# Minibinder mutations against a bacterial DUF4286 protein

The target is a bacterial DUF4286 domain-containing protein: MPTFKLVVLSNAVEGQDDVFNDWYDNTHLQDVLACPGFVSAQRFKLEEGATPGSHRYLAIYDVDAPDMESAMKTLAERAGTSSMGLSDTMAPDVMALGYRPTTPLVLPAAQS

The starting minibinder is: MNEYTKLFLIGADAWLEKAEESGNEEYERRVRELLDEMYDYVDENGDLTQEVYAAFSRRLNRIVLEEYRRRRRERQ

Folding the sequences together gives this model.
């Protein structure tokens, strides 16, 4: 039973987006998914000219864990170790936020 | 205790533990001093605002990334 969304907002160090995204897409996502309770991940990029914001990149993880605190502790313990290397191209303004669902998955009503 | 305070403390405790195990006393001192400073910014209920949480998270991330870069240089 999925219990949380972990939402991670990030920027690359100026001028390093290609290296940052290559590391994130090809290494980091799988390192995070190796943590117990992390079920799936998807990354997104802020649309140019559509929605201004301070963070250009978004990662959304589905987490199935007893509580968000437990999942975040595991992630923090592994970060920067051989199990989950970091990148020099990640800006320090990265933010991680946990969200609990307040509704079930809601689909469009059936048409008559 | 609000969710910003809980999230910060969980991450910060894990990073402090790793800093204590690292053998780098300067790194451990920086992490510990940041955490000590953060407690001055909790309100009367022991909670952080979103702005304080974001600011301390950025500072912690900076310390962590600087130590990561330092370790990589030493391996070369």
């Amino acid at each position: 039973m999925p219990t949380f969304k972990l939402v991670v907002l990030s920027n690359a160090v100026e001028g390093q987006d290609d290296v940052f995204n290559d590391w994130y897409d090809n290494t980091h996502l799988q390192d995070v998914l190796a943590c117990p309770g992390f079920v799936s991940a998807q990354r997104f990029k802020l649309e140019e000219g559509a929605t201004p914001g301070s963070h250009r990149y978004l990662a959304i993880y589905d987490v199935d864990a007893p509580d968000m605190e437990s999942a975040m502790k595991t992630l923090a313990e592994r970060a920067g170790t051989s199990s989950m290397g970091l990148s020099d191209t990640m800006a320090p303004d990265v933010m991680a936020l946990g969200y609990r669902p307040t509704t079930p998955l809601v689909l469009p009503a059936a048409q008559s | 205790m609000n969710e910003y305070t809980k999230l910060f403390l969980i991450g910060a405790d894990a990073w402090l533990e790793k800093a204590e195990e690292s053998g780098n006393e300067e790194y451990e001192r920086r992490v510990r001093e940041l955490l000590d400073e953060m407690y001055d910014y909790v309100d009367e209920n022991g909670d952080l605002t979103q702005e304080v949480y974001a600011a301390f998270s950025r500072r912690l991330n900076r310390i962590v990334l600087e130590e990561y870069r330092r370790r990589r240089r030493e391996r070369q």

All structures and binding effects here are computed, and however believable, none has been measured.

## Arg62Trp and Tyr68Phe

What do Arg62Trp and Tyr68Phe do to the starting binder? Together they are predicted to destabilize the complex greatly. In the binder's third helix, Arg62 rests against target Pro92, while Tyr68 touches target Leu86 and hydrogen-bonds to its backbone. The variant has no reliable binding pose, so neither mutation can be singled out.

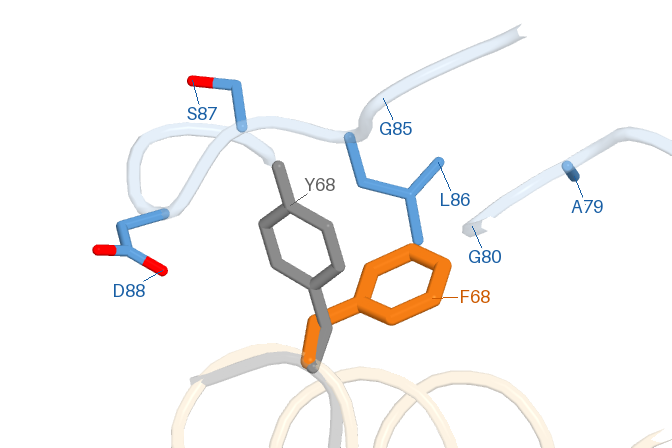
Tyr68Phe overlaid on the earlier pose near target Leu86 and Asp88, with the old side chain gray, the new one orange and target residues blue. Dashes in these pictures mark polar contacts in a single prediction; the text goes by what most predictions agree on, which may be fewer bonds.

## Lys18Glu and Tyr68Phe

What if Lys18Glu accompanies Tyr68Phe? Strong destabilization is predicted, with no dependable pose. Lys18, in the binder's first helix, hydrogen-bonds to the backbone of target Ala76, Glu77 and Ala79. Glutamate cannot donate those bonds and may repel Glu77, though the second mutation clouds the explanation.

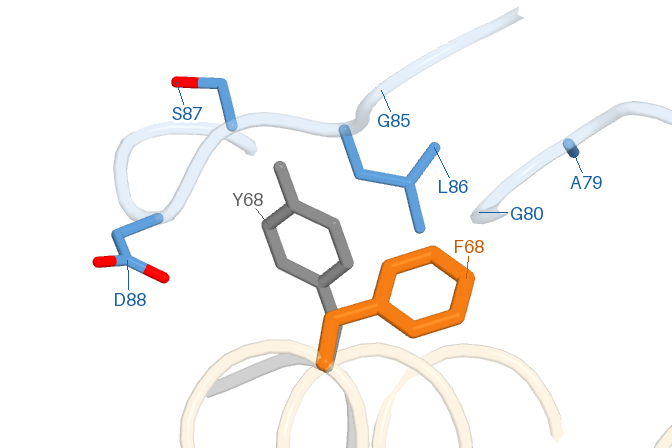
Tyr68Phe superimposed on the earlier pose, beside target Leu86, Ser87 and Asp88.

## Asn61Gln and Leu65Pro

How does the third helix take Asn61Gln with Leu65Pro? The pair is predicted to destabilize the complex severely. Binder Asn61 hydrogen-bonds to the backbone of target Pro92 and Val94, and Leu65 nestles against target Leu86, Met90 and Pro92. The new pose is uncertain, but glutamine may overreach and proline may disrupt the helix.

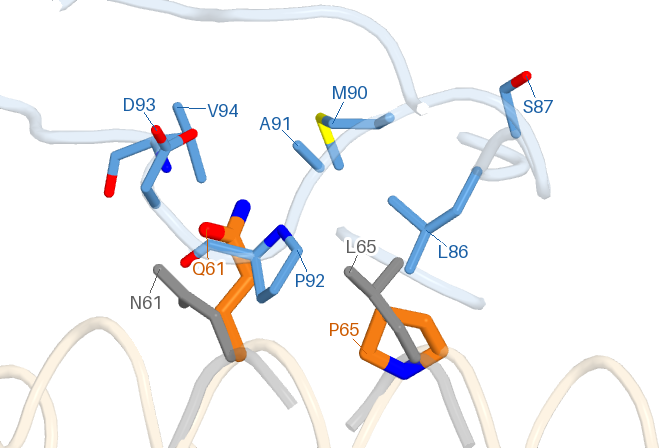
Asn61Gln and Leu65Pro placed on the earlier pose, near target Met90, Pro92 and Val94.

## Ala14Asp

What follows from Ala14Asp alone? A large predicted destabilization follows, and no trustworthy pose emerges. Ala14, in the binder's first helix, sits against target Ala76. Aspartate probably suits this spot poorly because it brings a negative charge to a nonpolar contact beside target Glu77.

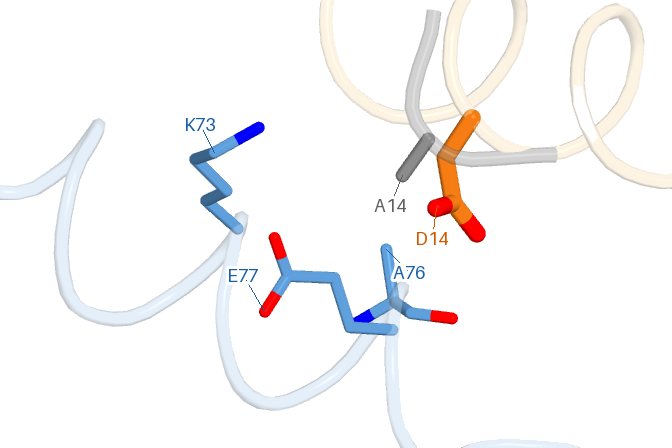
Ala14Asp beside target Lys73, Ala76 and Glu77.

## Glu17Asp and Asn61Leu

How do Glu17Asp and Asn61Leu fare? They are expected to destabilize the complex greatly, leaving its arrangement unresolved. Binder Glu17 lies near the similarly charged target Glu77, and aspartate keeps that charge. Leucine cannot form Asn61's side-chain hydrogen bonds, a plausible cause that this pair does not isolate.

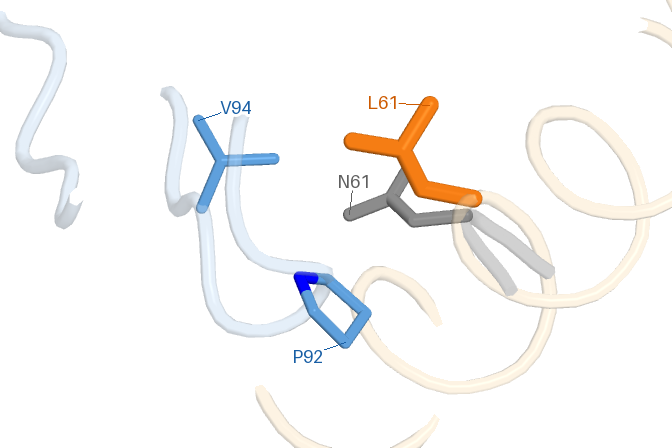
Asn61Leu with target Pro92 and Val94.

## Arg58Val and Leu65Ser

What is the effect of Arg58Val with Leu65Ser? The prediction is a sharply destabilized complex without a settled pose. Binder Arg58 lies along target Pro92 and Asp93, and Leu65 covers the neighboring nonpolar patch. Both replacements are shorter and less favorable in helices, so packing or folding could suffer.

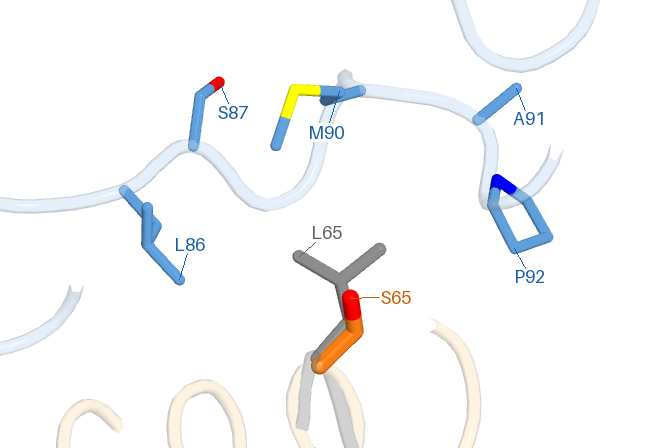
Leu65Ser overlaid on the earlier pose, near target Leu86, Met90 and Pro92.

## Lys18Pro

What happens with Lys18Pro? It is predicted to destabilize the complex. No reliable pose is found, but proline lacks the amino group that reaches the backbone of target Ala76, Glu77 and Ala79. It may also bend the binder's first helix.

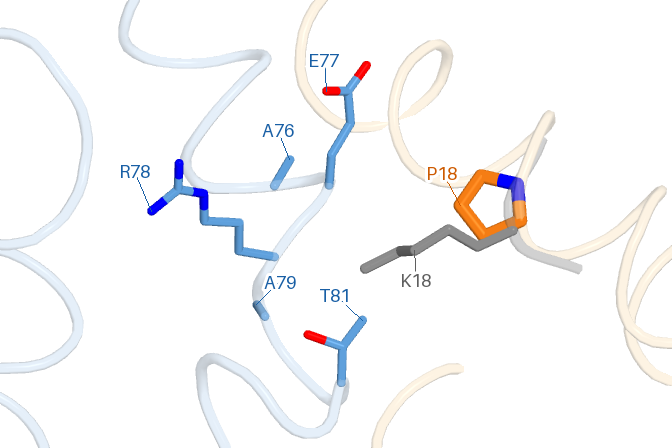
Lys18Pro near target Ala76, Glu77 and Ala79.

## Leu7Lys and Gly11Phe

How does the first helix respond to Leu7Lys and Gly11Phe? These mutations are predicted to destabilize the complex heavily. Binder Leu7 contacts target Met72, and Gly11 grazes target Ala76. With the pose undetermined, a charge against methionine and a ring crowding the space beside glycine are both possible causes.

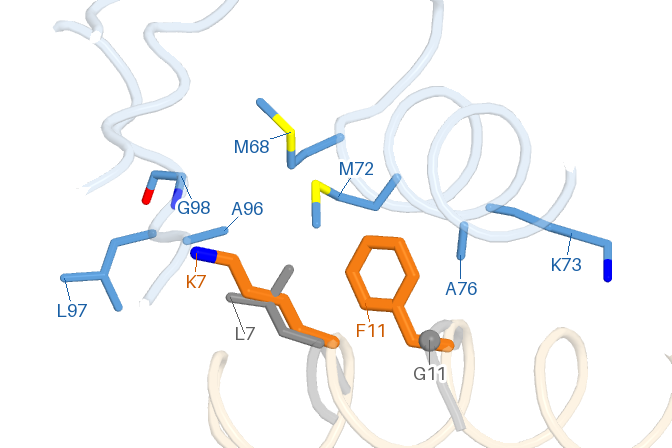
Leu7Lys and Gly11Phe superimposed on the earlier pose, with target Met68, Met72 and Ala76.

## Glu17Trp and Lys18Arg

What does Glu17Trp do alongside Lys18Arg? Destabilization is the predicted result, and the binder's placement is uncertain. Tryptophan removes a negative charge near target Glu77, and arginine preserves the positive one. Either bulkier side chain might nevertheless disturb the backbone bonds that binder Lys18 makes.

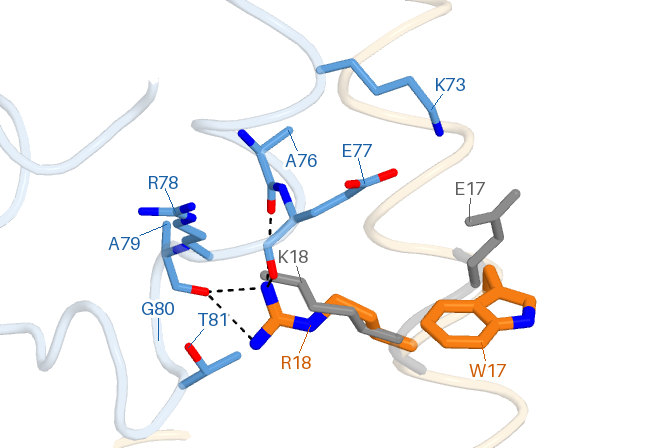
Glu17Trp and Lys18Arg near target Ala76, Glu77 and Ala79.

## Ala14Val

What does Ala14Val bring? It is predicted to stabilize the complex and becomes the best design so far. Where alanine touches only target Ala76, valine also reaches Lys73 and Glu77, and binder Leu7 picks up target Met68. Valine and aspartate are similar in size, so their opposite effects suggest that this site favors nonpolar bulk.

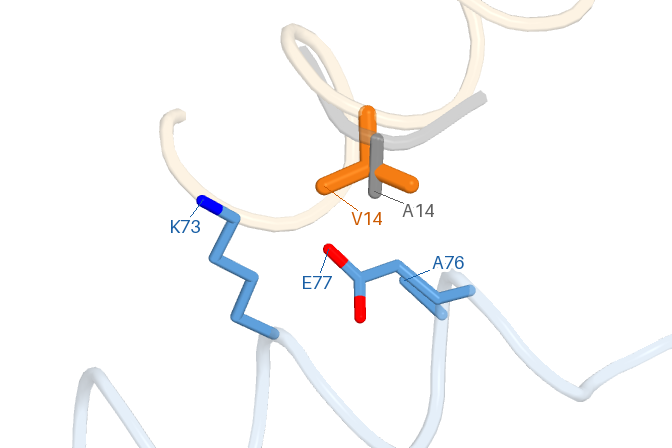
Ala14Val with target Lys73, Ala76 and Glu77.

## Leu7Ala

With Val14 in place, what does Leu7Ala change? Predicted stability stays about the same, and Leu7 is retained. Alanine gives up leucine's contacts with target Met68 and Met72, and binder Ala54 loses target Met95. The contacts do not explain why this costs so little.

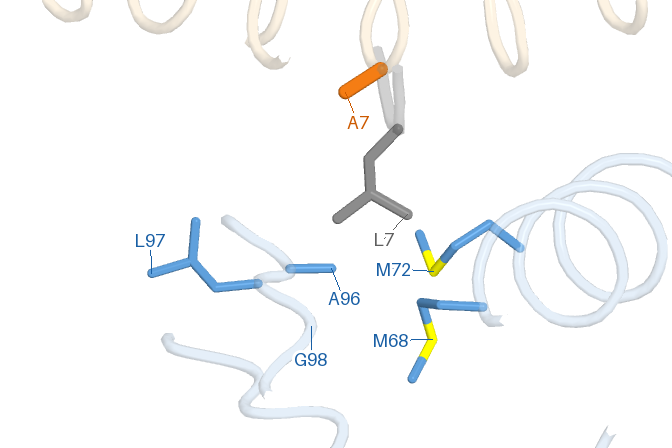
Leu7Ala near target Met68, Met72 and Leu97.

## Glu3Asp and Tyr53Arg

How do Glu3Asp and Tyr53Arg affect the best design so far? They are predicted to destabilize the complex substantially. Binder Glu3 only brushes target Met68, whereas Tyr53, in the third helix, touches target Leu97 and hydrogen-bonds to the Ala96 backbone. Neither replacement holds a steady contact. Binder Leu7 gains target Glu69, but Tyr4 loses Leu97 and Arg58 loses Pro92. Losing the tyrosine's hold on the target strand is a likely, unisolated cause.

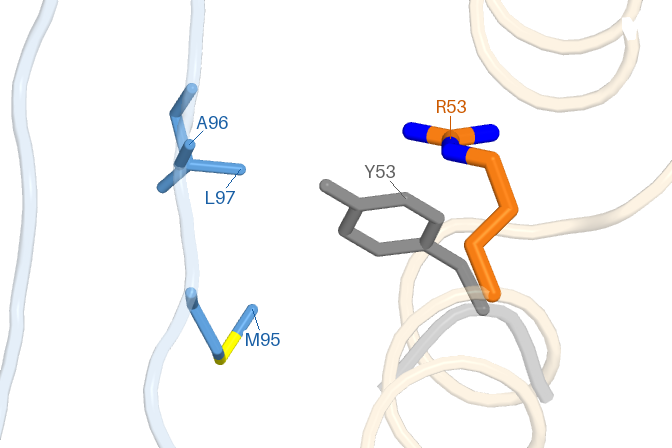
Tyr53Arg beside target Met95, Ala96 and Leu97.

## Glu3Gln and Val64Ile

What comes of Glu3Gln with Val64Ile? The pair is predicted to stabilize the complex greatly, and both mutations join Val14 in the best design so far. Binder Gln3 fits against target Met68, Leu97 and Gly98 and hydrogen-bonds to the Gly98 backbone, plausibly because an amide can donate a bond where glutamate cannot. Ile64, like valine, just skims target Leu86.

Elsewhere, binder Lys6 gains a salt bridge to target Glu69 and Gln50 meets target Met95, while Asn61 loses its bond to Val94 and Leu65 loses Leu86. The contacts point toward Gln3, but it is not tested alone.

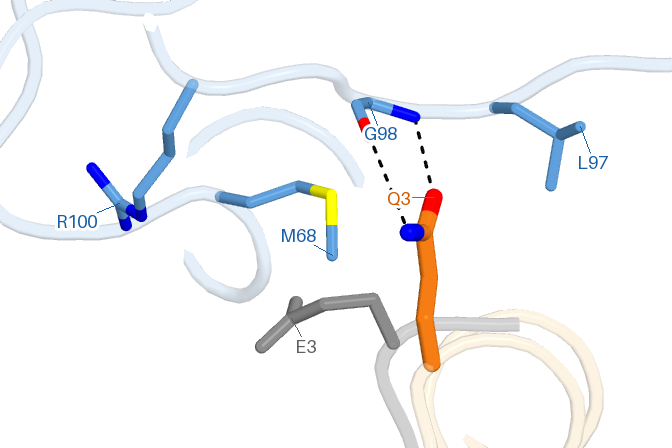
Glu3Gln with target Met68, Leu97 and Gly98.

## Asn61Gly

What is the consequence of Asn61Gly? The model predicts a greatly destabilized complex. Asparagine lies against target Pro92 and hydrogen-bonds to its backbone, whereas glycine hardly reaches it. Binder Lys6 also loses its salt bridge, although Leu65 regains target Leu86 and Tyr68 meets target Gly80. Together with the glutamine and leucine variants, this suggests a need for a short polar side chain, though glycine may also loosen the helix.

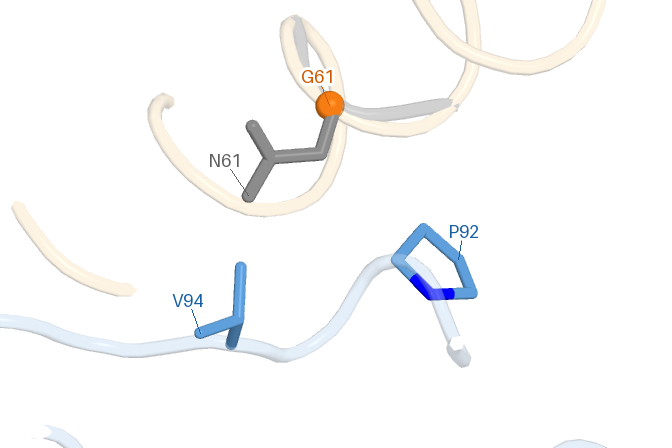
Asn61Gly next to target Pro92 and Val94.

## Ile10Gln and Arg62Leu

Where do Ile10Gln and Arg62Leu leave the design? They are predicted to destabilize the complex severely, with no convincing pose. Binder Ile10 sits among Glu69, Met72 and Lys73 on the target helix, and Arg62 leans on target Pro92. Polar glutamine may replace isoleucine's packing poorly, but the loss of arginine could matter too.

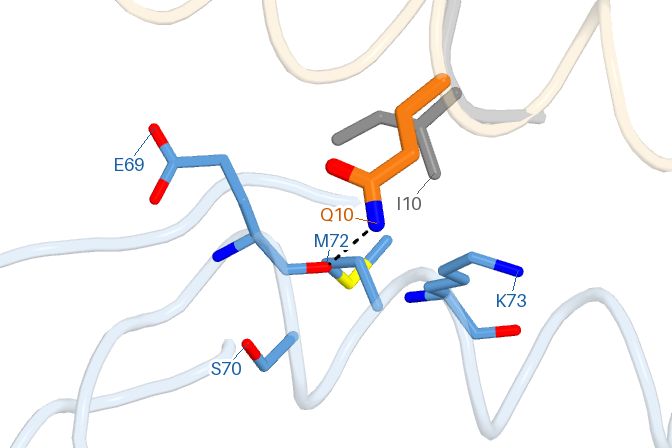
Ile10Gln among target Glu69, Met72 and Lys73.

## Leu7Phe and Arg58Lys

How does Leu7Phe perform with Arg58Lys? This variant is predicted to stabilize the complex, and both mutations are carried forward. Binder Leu7 now touches target Met72 and Leu97, and phenylalanine adds Met68, Ala96 and Gly98, while binder Gln3 gives up Leu97. Lys58 keeps arginine's contacts with target Pro92 and Asp93. The ring may fill space between the target's helix and strand that neither leucine nor alanine spans, though its contribution is not isolated.

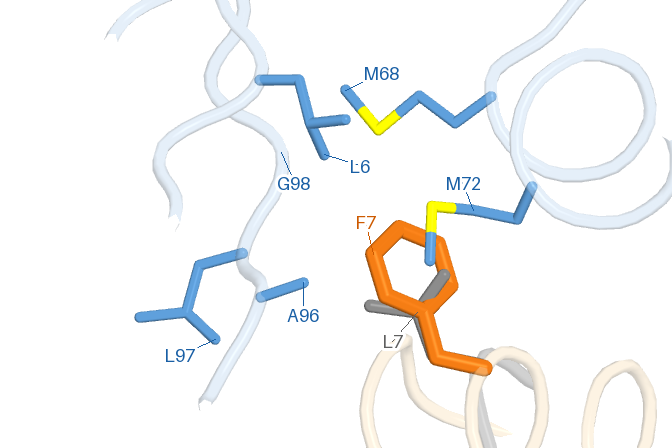
Leu7Phe near target Met68, Met72, Ala96, Leu97 and Gly98.

## Tyr4Leu

What results from Tyr4Leu? It is expected to destabilize the complex strongly. Tyr4, early in the binder's first helix, rests on target Leu97, which leucine scarcely touches. Binder Lys6 loses its contact and salt bridge with target Glu69, and Phe7 loses target Ala96. The larger ring may therefore help seat this whole end of the helix.

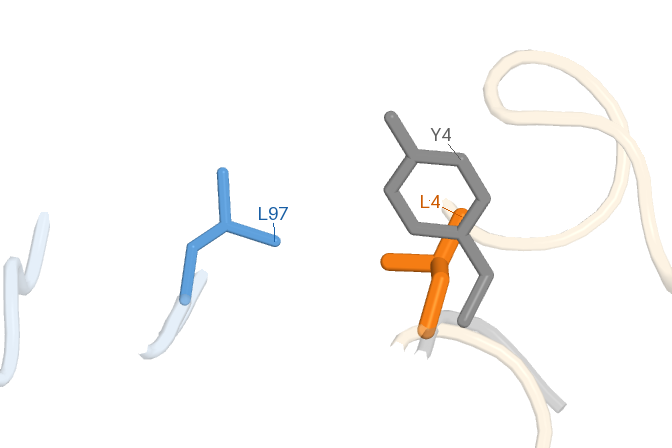
Tyr4Leu beside target Leu97.

## Tyr68Leu

What difference does Tyr68Leu make? The complex is predicted to be about as stable as before, and Tyr68 stays. Leucine still touches target Leu86 but gives up the backbone hydrogen bond and the contacts with Ser87 and Asp88. Binder Gln3 regains target Leu97, while Lys6 packs less against Glu69. The hydrogen bond appears dispensable here, so its loss is a doubtful explanation for the earlier Tyr68Phe pairs.

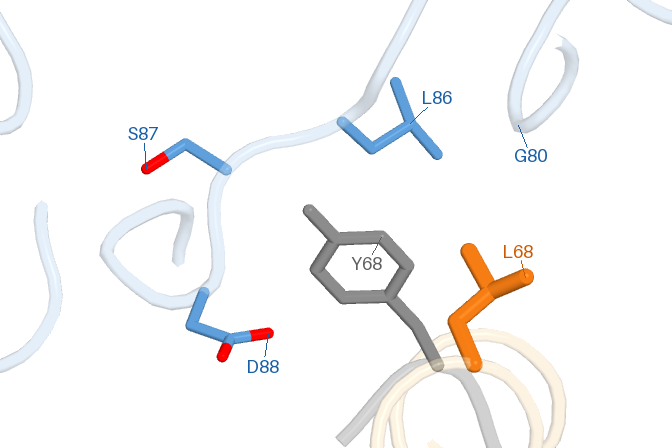
Tyr68Leu with target Leu86, Ser87 and Asp88.

## What the target wants from a binder

The best design overall carries Glu3Gln, Leu7Phe, Ala14Val, Arg58Lys and Val64Ile, and is predicted to form a far more stable complex than the starting binder.

Its sequence is: MNQYTKFFLIGADVWLEKAEESGNEEYERRVRELLDEMYDYVDENGDLTQEVYAAFSKRLNRIILEEYRRRRRERQ

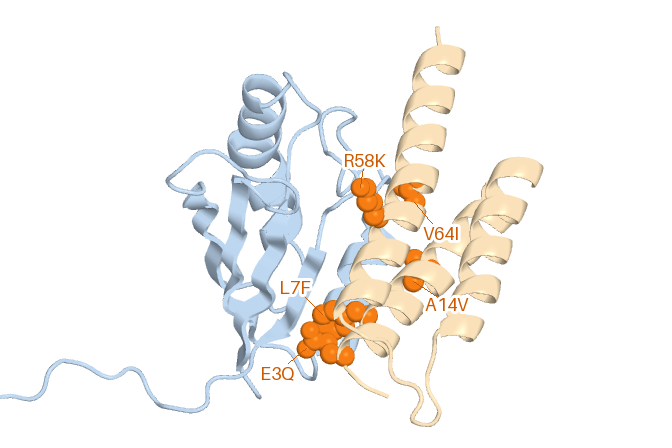
The final complex, with the target pale blue, the binder pale orange and side chains that differ from the start as orange spheres.

On the binder's first helix, the predictions favor nonpolar packing framed by polar contacts. Tyr4 covers target Leu97, Phe7 spans the target's helix and strand, and Ile10 and Val14 follow that helix from Glu69 to Glu77. Around them, Gln3 bonds to the target's Gly98 backbone, Lys6 pairs with Glu69, and Lys18 bonds to the backbone at the helix end.

On the binder's third helix, they favor Tyr53 and Asn61 as partners for the target backbone at Ala96 and Pro92, with Lys58, Arg62 and Leu65 gathered around Pro92. Binder Arg69 and Arg72 contact target Asp88 but are never varied, and position 68 accepts leucine as well as tyrosine.

The single mutations give the clearest predicted warnings: avoid aspartate at binder position 14, proline at 18, glycine at 61 and leucine at 4. The paired mutations suggest, less firmly, avoiding charge at 7, bulk at 11, and replacements for Ile10, Tyr53, Arg62 or Leu65.